The target is a putative signal-transduction protein from Caldisphaera containing cAMP-binding and CBS domains, and its sequence here may cover only part of the protein: MSSVLSMKVSDFMKKAITTFPNVTIAEIAKIMYENRIGSVVITSPDDKVLGIFTERDLTRVVAEGVPLDKHVGDVMTKNPVLITQSEGLSKAISLMYEKNVRHLPVVDNEGKIKGIISVRDLTSILNKLTSLE

The starting design is a helical minibinder of 84 residues: SIARELERLERKANRLIDEADITEEERAENKEIMAELVEAAKKEKDPAKQEALRAAAPLHILALEEGGDEVVQLFRKIRELMNQ

Here is the predicted structure of the unmutated complex.
């Protein structure tokens, strides 16, 4: 039986929903709501990761009273913890735990966005493996 | 040490299990599975297998922090993989 936790992140990552730093908090919240996702990756025009905006970030900006017409680039988590697509799931779990993050943008060796993996996705993936028997 | 780190992780997991919105039967099962995973990681000699086992406790903590009905099923699956 293969060890599922040593499998590569690229085998399980989801497509990242991306946007640019000049969208507003209201707009990125709508993106998150409409796509039923917990995070959006903010990129440069050449797909380099600049930041991430998560449900935790949304909670924070609302609690801080930040106007919803502010640009997400001003409030996003900059330089988020990243993982490369060839790393194993056990590494992804360790990073999420050690860095206290629930979402990891997945990049190639050039730092370009390739996907995203989250705690919720990991639990769903492991449950699906039991049902595939 | 690995043993000390694992014991710290187990204590954190058990605090979250006590706080989770689950039944008392599920609470006891989760604590039992966590103890089994910690002991397996302490005893495992193969570095690759030990690395995978050591990730199980952090995954449990992360899943408990997310909440949801899948937590118990996840840990039953991890126990199955452990006991092959």
């Amino acid at each position: 039986m293969s060890s599922v936790l040593s499998m590569k992140v690229s085998d399980f990552m989801k497509k990242a929903i991306t946007t640019f730093p000049n969208v507003t908090i209201a707009e990125i919240a709508k993106i998150m709501y409409e796509n039923r996702i917990g995070s959006v990756v903010i990129t440069s025009p050449d797909d380099k990761v600049l930041g991430i905006f998560t449900e935790r970030d949304l909670t924070r900006v609302v609690a801080e009273g930040v106007p919803l017409d502010k640009h997400v680039g001003d409030v996003m988590t900059k330089n988020p913890v990243l993982i490369t697509q060839s790393e194993g799931l056990s590494k992804a779990i360790s990073l999420m735990y050690e860095k206290n993050v629930r979402h990891l943008p997945v990049v190639d060796n050039e730092g370009k966005i390739k996907g995203i993996i989250s705690v919720r996705d990991l639990t769903s993936i492991l449950n699906k493996l039991t049902s595939l028997e | 040490s690995i043993a000390r780190e694992l014991e710290r992780l187990e204590r954190k997991a058990n605090r979250l299990i006590d706080e989770a919105d689950i039944t008392e039967e599920e609470r006891a099962e989760n604590k039992e599975i966590m103890a089994e995973l910690v002991e397996a990681a302490k005893k495992e000699k193969d570095p690759a297998k030990q690395e995978a086992l050591r990730a199980a406790a952090p995954l449990h903590i992360l899943a408990l922090e997310e909440g949801g009905d899948e937590v118990v099923q996840l840990f039953r699956k991890i126990r199955e993989l452990m006991n092959q």

The site is largely helical. Target Ile93, Met96, Tyr97, Val119 and Leu126 offer a hydrophobic surface, which the binder covers with Leu9 from helix 1, Ala55, Pro58, Leu59, Ile61 and Leu62 from helix 3, and Leu74 from helix 4. Binder Glu66 adds a salt bridge to target Arg102, and binder Glu70 a hydrogen bond to target Asn127. All structures and outcomes here are computed, not measured. Each mutant of the binder is made from, and compared with, the best design so far, called the baseline.

With Lys12→Arg/Ala63→Val, predicted affinity decreases. In the baseline, Lys12 on helix 1 only grazes target Tyr97, as Ala63 on helix 3 does target Val119 and Thr123. The mutant cannot be placed reliably on the target. Valine is less favorable in a helix than alanine, but either mutation could be responsible.

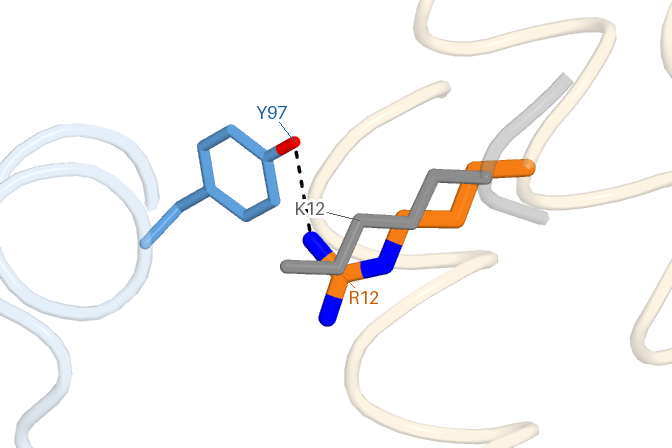
Lys12→Arg beside target Tyr97, with the old side chain in gray, the new one in orange and the target in blue. These views use one predicted model apiece and draw its polar contacts as dashes; a bond that most other predictions lack is treated as absent in the text.

Glu51→Asp/Lys77→Arg is predicted to weaken binding. Glu51 on helix 3 lies just within reach of target Ser90, and Lys77 on helix 4 rests against target Thr130. Both charges are preserved, which points to side-chain length or shape, although no dependable complex is available to check this.

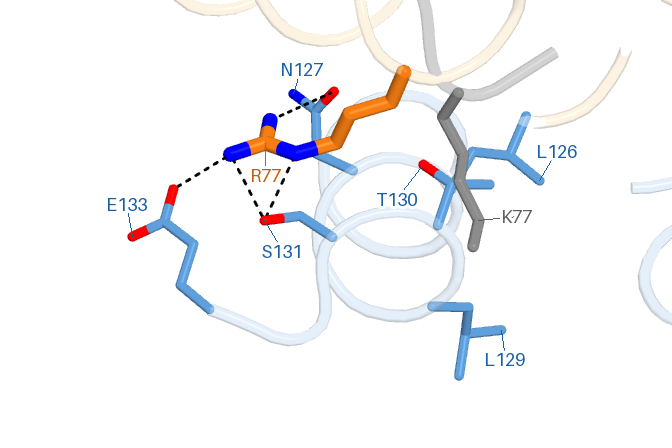
Lys77→Arg with target Leu126, Asn127, Thr130 and their neighbors.

For Glu65→Trp, the predicted effect is negative. This helix 3 glutamate makes only glancing contact with target Arg102, yet without it the binding geometry becomes uncertain. An acid near the arginine may help electrostatically in a way that a bulky, neutral indole does not.

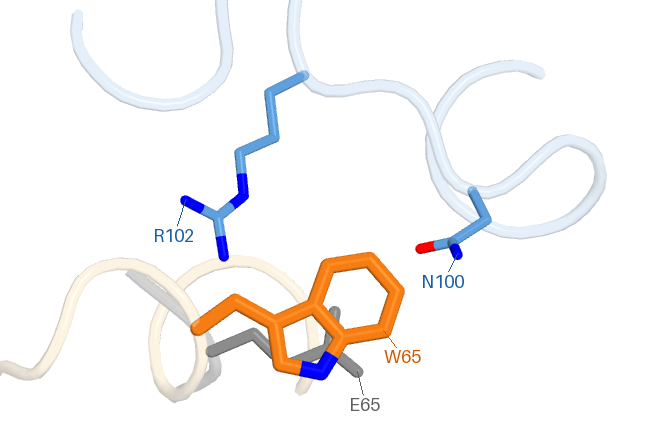
Glu65→Trp near target Asn100 and Arg102.

Leu74→Ser is predicted to be deleterious. The leucine sits against target Thr123 and Leu126, and a small polar serine probably leaves that surface uncovered. The mutant's own contacts cannot be assigned with confidence.

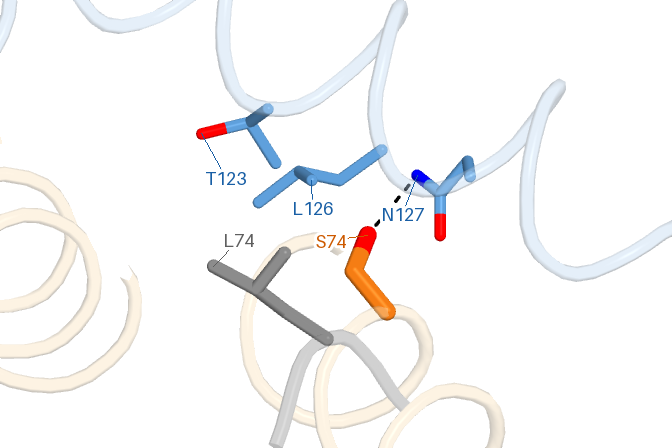
Leu74→Ser with target Thr123, Leu126 and Asn127.

Predicted binding is weaker for Leu59→Phe/Leu62→Tyr. In the baseline, Leu59 meets target Ile93 and Leu126, while Leu62 nestles among target Met96, Tyr97 and Val119. Rigid aromatic rings may fit this patch less well than leucines, but the mutant has no trustworthy placement and the two effects cannot be separated.

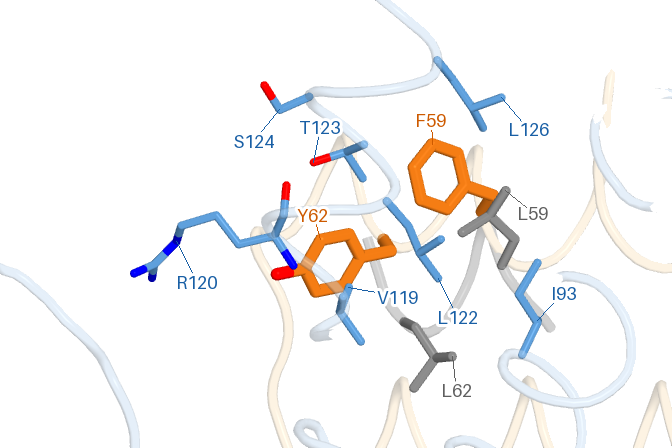
Leu59→Phe/Leu62→Tyr laid onto the baseline pose, with target residues including Ile93, Val119 and Leu126.

Glu66→Ser/Lys77→Arg decreases predicted affinity. Serine on helix 3 cannot reproduce the salt bridge from Glu66 to target Arg102 and offers less surface to target Val119. That is a plausible cause, though the residue facing target Thr130 also changes and the resulting complex is poorly defined.

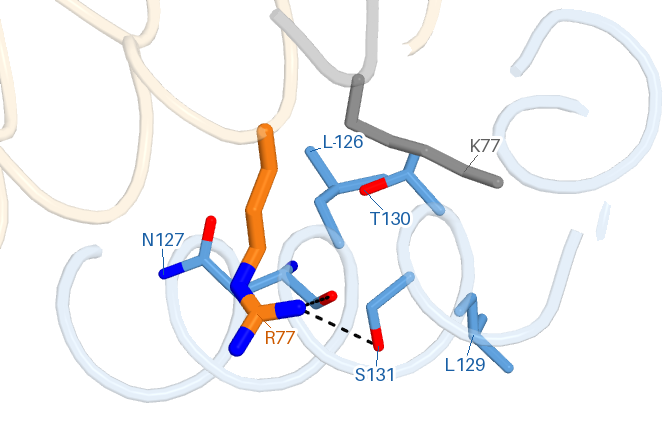
Lys77→Arg alongside target Asn127, Leu129 and Thr130.

On its own, Glu51→Asp has a negative predicted effect. The faint contact of Glu51 with target Ser90 hardly explains why the binder loses a definite orientation; the lower helix propensity of aspartate may matter. The earlier result for Glu51→Asp/Lys77→Arg therefore need not reflect the arginine.

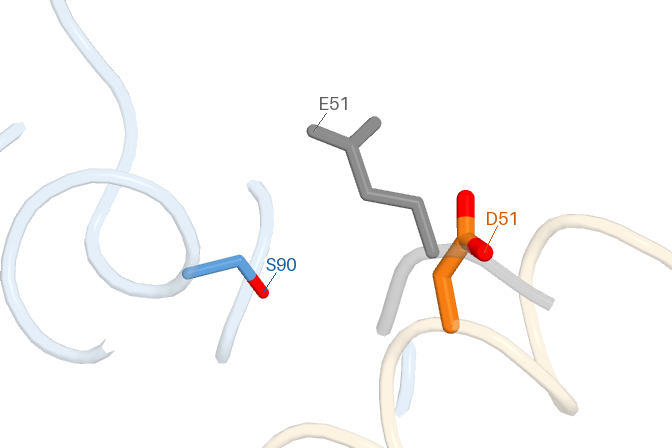
Glu51→Asp next to target Ser90.

Lys77→Ile/Leu81→Phe is predicted to weaken binding. On helix 4, Lys77 leans on target Thr130 and Leu81 brushes target Val4. The replacements offer more nonpolar surface, but the modelled complex is too uncertain to show what becomes of it.

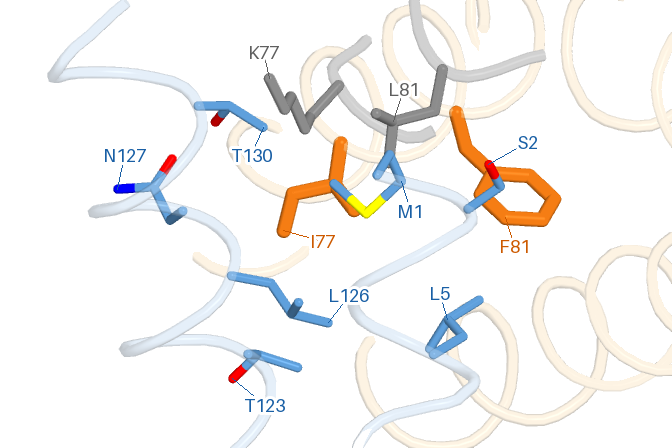
Lys77→Ile/Leu81→Phe with target residues including Met1, Leu5, Leu126 and Thr130.

With Lys12→Asp/Leu62→Glu, predicted affinity decreases. No reliable arrangement emerges, but the original one would put a carboxylate against target Met96, Tyr97 and Val119. The cost of burying that charge seems a likelier cause than losing the light touch of Lys12 on target Tyr97, though neither is tested alone.

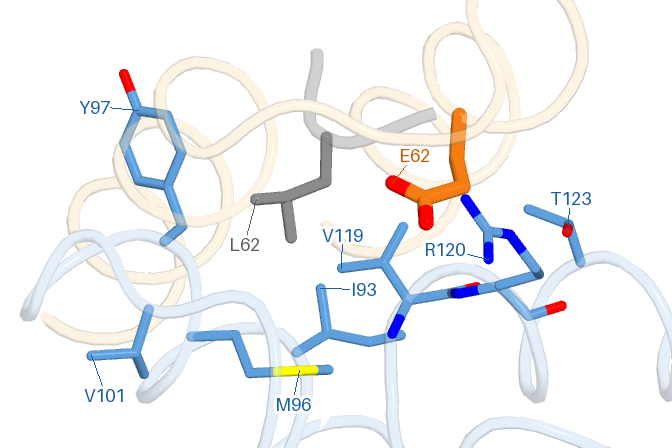
Leu62→Glu laid onto the baseline pose, near target Met96, Tyr97 and Val119.

Leu74→Phe/Leu81→Glu is predicted to be deleterious. A ring replaces the leucine lying on target Thr123 and Leu126, and a charge replaces the one near target Val4. Either could disturb how helix 4 settles, and the mutant's position on the target is unresolved.

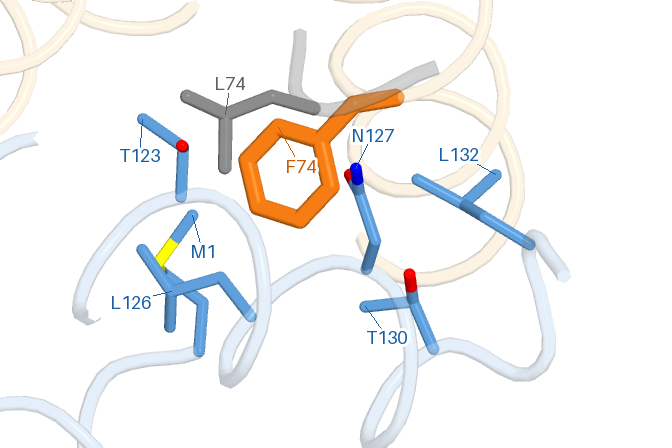
Leu74→Phe with target Thr123, Leu126, Asn127 and nearby residues.

With Pro58→Tyr, predicted affinity increases. Proline contacts target Tyr97, whereas tyrosine lies against both Tyr97 and Ser94 of the target; elsewhere, binder Glu66 stops packing against target Val119. The gain may come from the broader contact, from restoring a backbone amide hydrogen within helix 3, or from both. This mutant becomes the baseline.

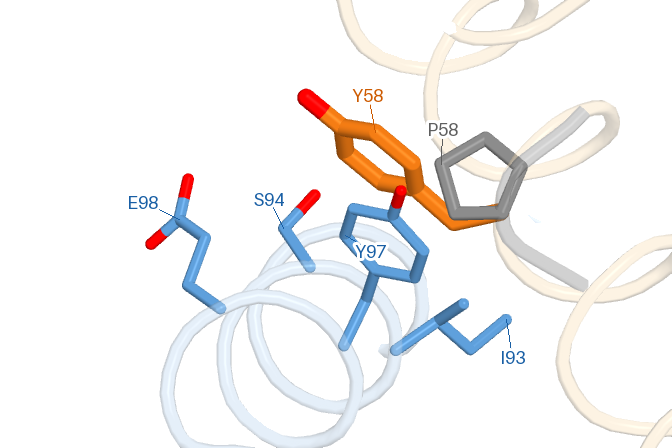
Pro58→Tyr with target Ile93, Ser94, Tyr97 and Glu98.

Predicted binding is weaker for Glu66→Ser. In the new baseline, Glu66 forms salt bridges with target Arg102 and Arg120, while serine manages only a marginal contact with target Val119. Because the mutation is made alone, it supports the inference that this charge pairing is useful.

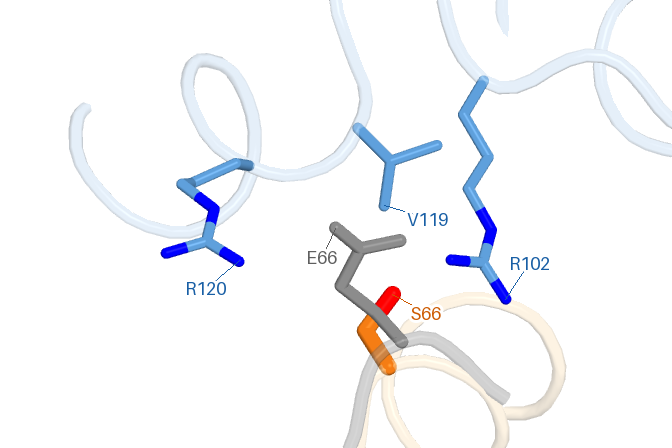
Glu66→Ser with target Arg102, Val119 and Arg120.

Ala55→Arg/Leu62→Val is predicted to weaken binding greatly. Ala55 fits against target Ser90 and Ile93, where arginine may lack room, and valine may be too short to reach target Tyr97 and Val119 as Leu62 does. With no credible placement for the mutant, both explanations remain tentative.

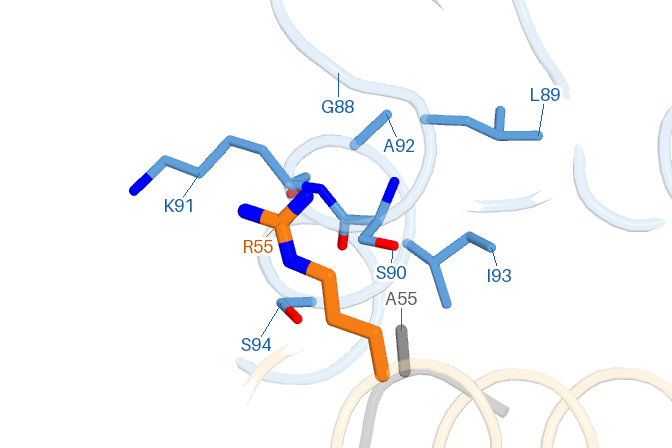
Ala55→Arg laid onto the baseline pose, with target Ser90, Ile93 and surrounding residues.

Ala57→Val/His60→Leu is predicted to strengthen binding greatly. Neither helix 3 position makes a persistent contact with the target before or after the change. Binder Glu70 gains a backbone hydrogen bond with target Asn127, but contacts alone scarcely explain so large an effect. The more hydrophobic side chains may improve the binder's internal packing and so steady its binding face. Neither can be credited separately, and both join Tyr58 in the baseline.

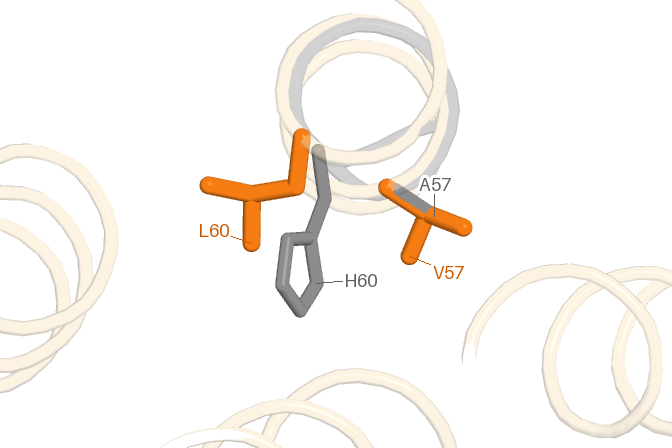
Ala57→Val/His60→Leu, with no target residue close enough to be drawn.

For Leu62→Trp/Gln73→Leu, the predicted effect is strongly negative. Tryptophan keeps the contacts with target Met96, Tyr97 and Val119 and adds target Ile93, while Leu73 on helix 4 gives up the glutamine's contact with target Asn127. Some packing is gained elsewhere, but Glu66 loses its salt bridge to target Arg120, Glu70 its backbone hydrogen bond with target Asn127, and Leu74 its contact with target Thr123. The large ring may shift the binder at the expense of these interactions, although losing Gln73 could also contribute.

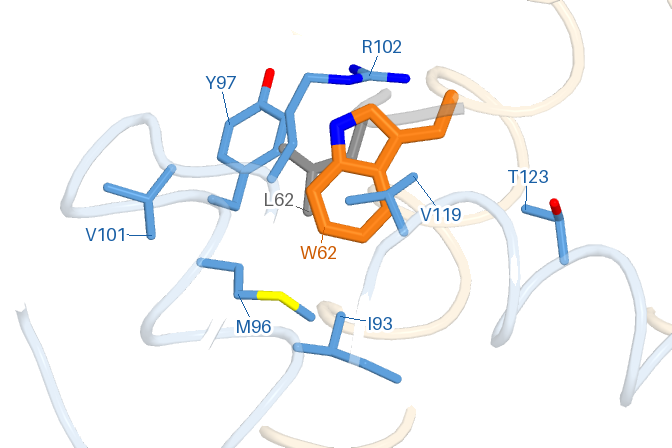
Leu62→Trp among target Ile93, Met96, Tyr97 and Val119.

Ala56→Phe/Leu74→Tyr decreases predicted affinity. On helix 3, Phe56 packs against target Met1 and Val4, where alanine only skims target Met1 and Leu5. Tyr74 still covers target Thr123 and Leu126 but lacks the leucine's backbone hydrogen bond with target Asn127. Glu70 and Gln73 also lose their links to that asparagine, and Leu62 leaves target Met96. New contacts from binder Lys77 and Ile78 apparently do not compensate.

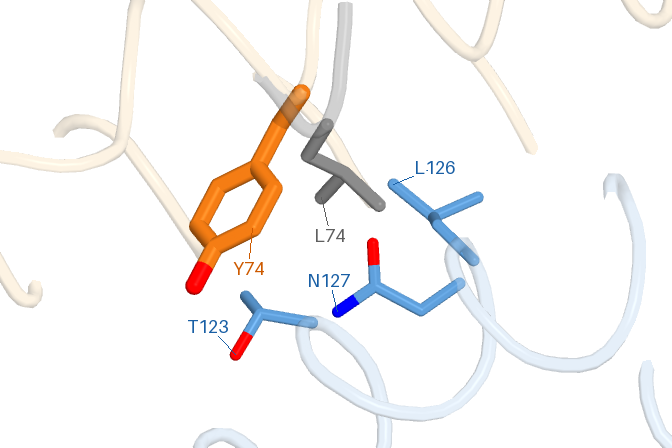
Leu74→Tyr with target Thr123, Leu126 and Asn127.

Leu81→Ile is predicted to be neutral. Near the end of helix 4, the side chain exchanges contact with target Met1 for contact with target Val4, seemingly an even hydrophobic trade. The baseline keeps its leucine.

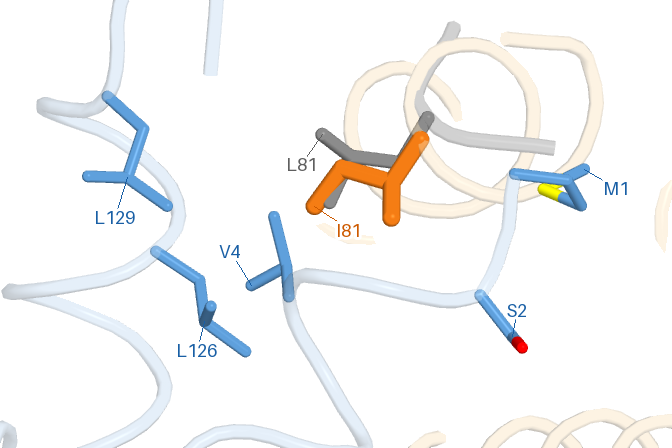
Leu81→Ile near target Met1, Val4 and Leu126.

Leu53→Phe leaves predicted affinity essentially unchanged. Either side chain reaches from helix 3 to target Met1, and the ring finds no additional partner. The mutation is not carried forward.

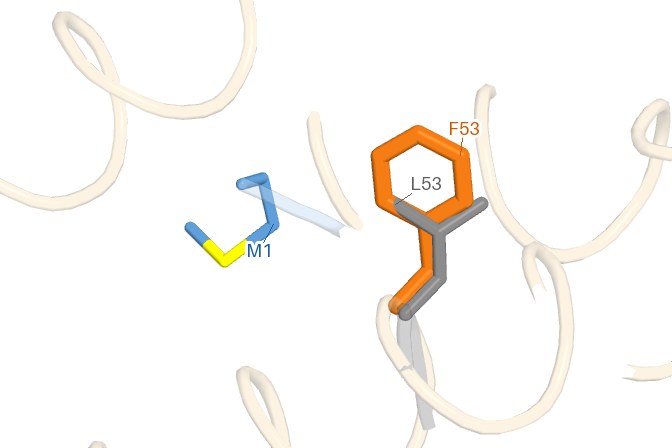
Leu53→Phe beside target Met1.

The best design overall carries Ala57→Val/Pro58→Tyr/His60→Leu, with a confidently modelled interface and much stronger predicted binding than the starting design: SIARELERLERKANRLIDEADITEEERAENKEIMAELVEAAKKEKDPAKQEALRAAVYLLILALEEGGDEVVQLFRKIRELMNQ

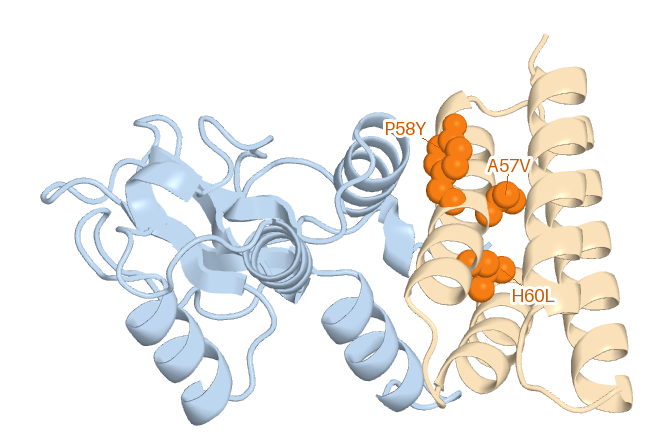
The final complex, with the target in pale blue, the binder in pale orange and the side chains of Ala57→Val/Pro58→Tyr/His60→Leu as orange spheres.

The predictions favor a binder that covers the target's hydrophobic surface with closely fitted side chains. Target Tyr97 is surrounded by binder Leu9, Tyr58, Ile61 and Leu62 and hydrogen-bonded to Lys12, with tyrosine preferred over proline at 58. Small Ala55 and aliphatic Leu59 meet target Ile93, and Leu74 covers target Thr123 and Leu126. Around this patch, the predictions favor glutamates at 65 and 66 near target Arg102, the latter also pairing with target Arg120, and intact contacts from binder Glu70, Gln73, Leu74 and Lys77 to target Asn127. Away from the interface, the hydrophobic pair Val57 and Leu60 is favored, while positions 53 and 81 each tolerate a similar hydrophobic residue.

The changes to avoid, by prediction, are removing the acid at 65 or 66, shortening Glu51, and replacing Leu74 with a small polar residue. Every mutant that alters Leu62 or puts a ring at 74 also has weaker predicted binding, although each carries a second mutation, so leucine remains the best-supported choice at both positions.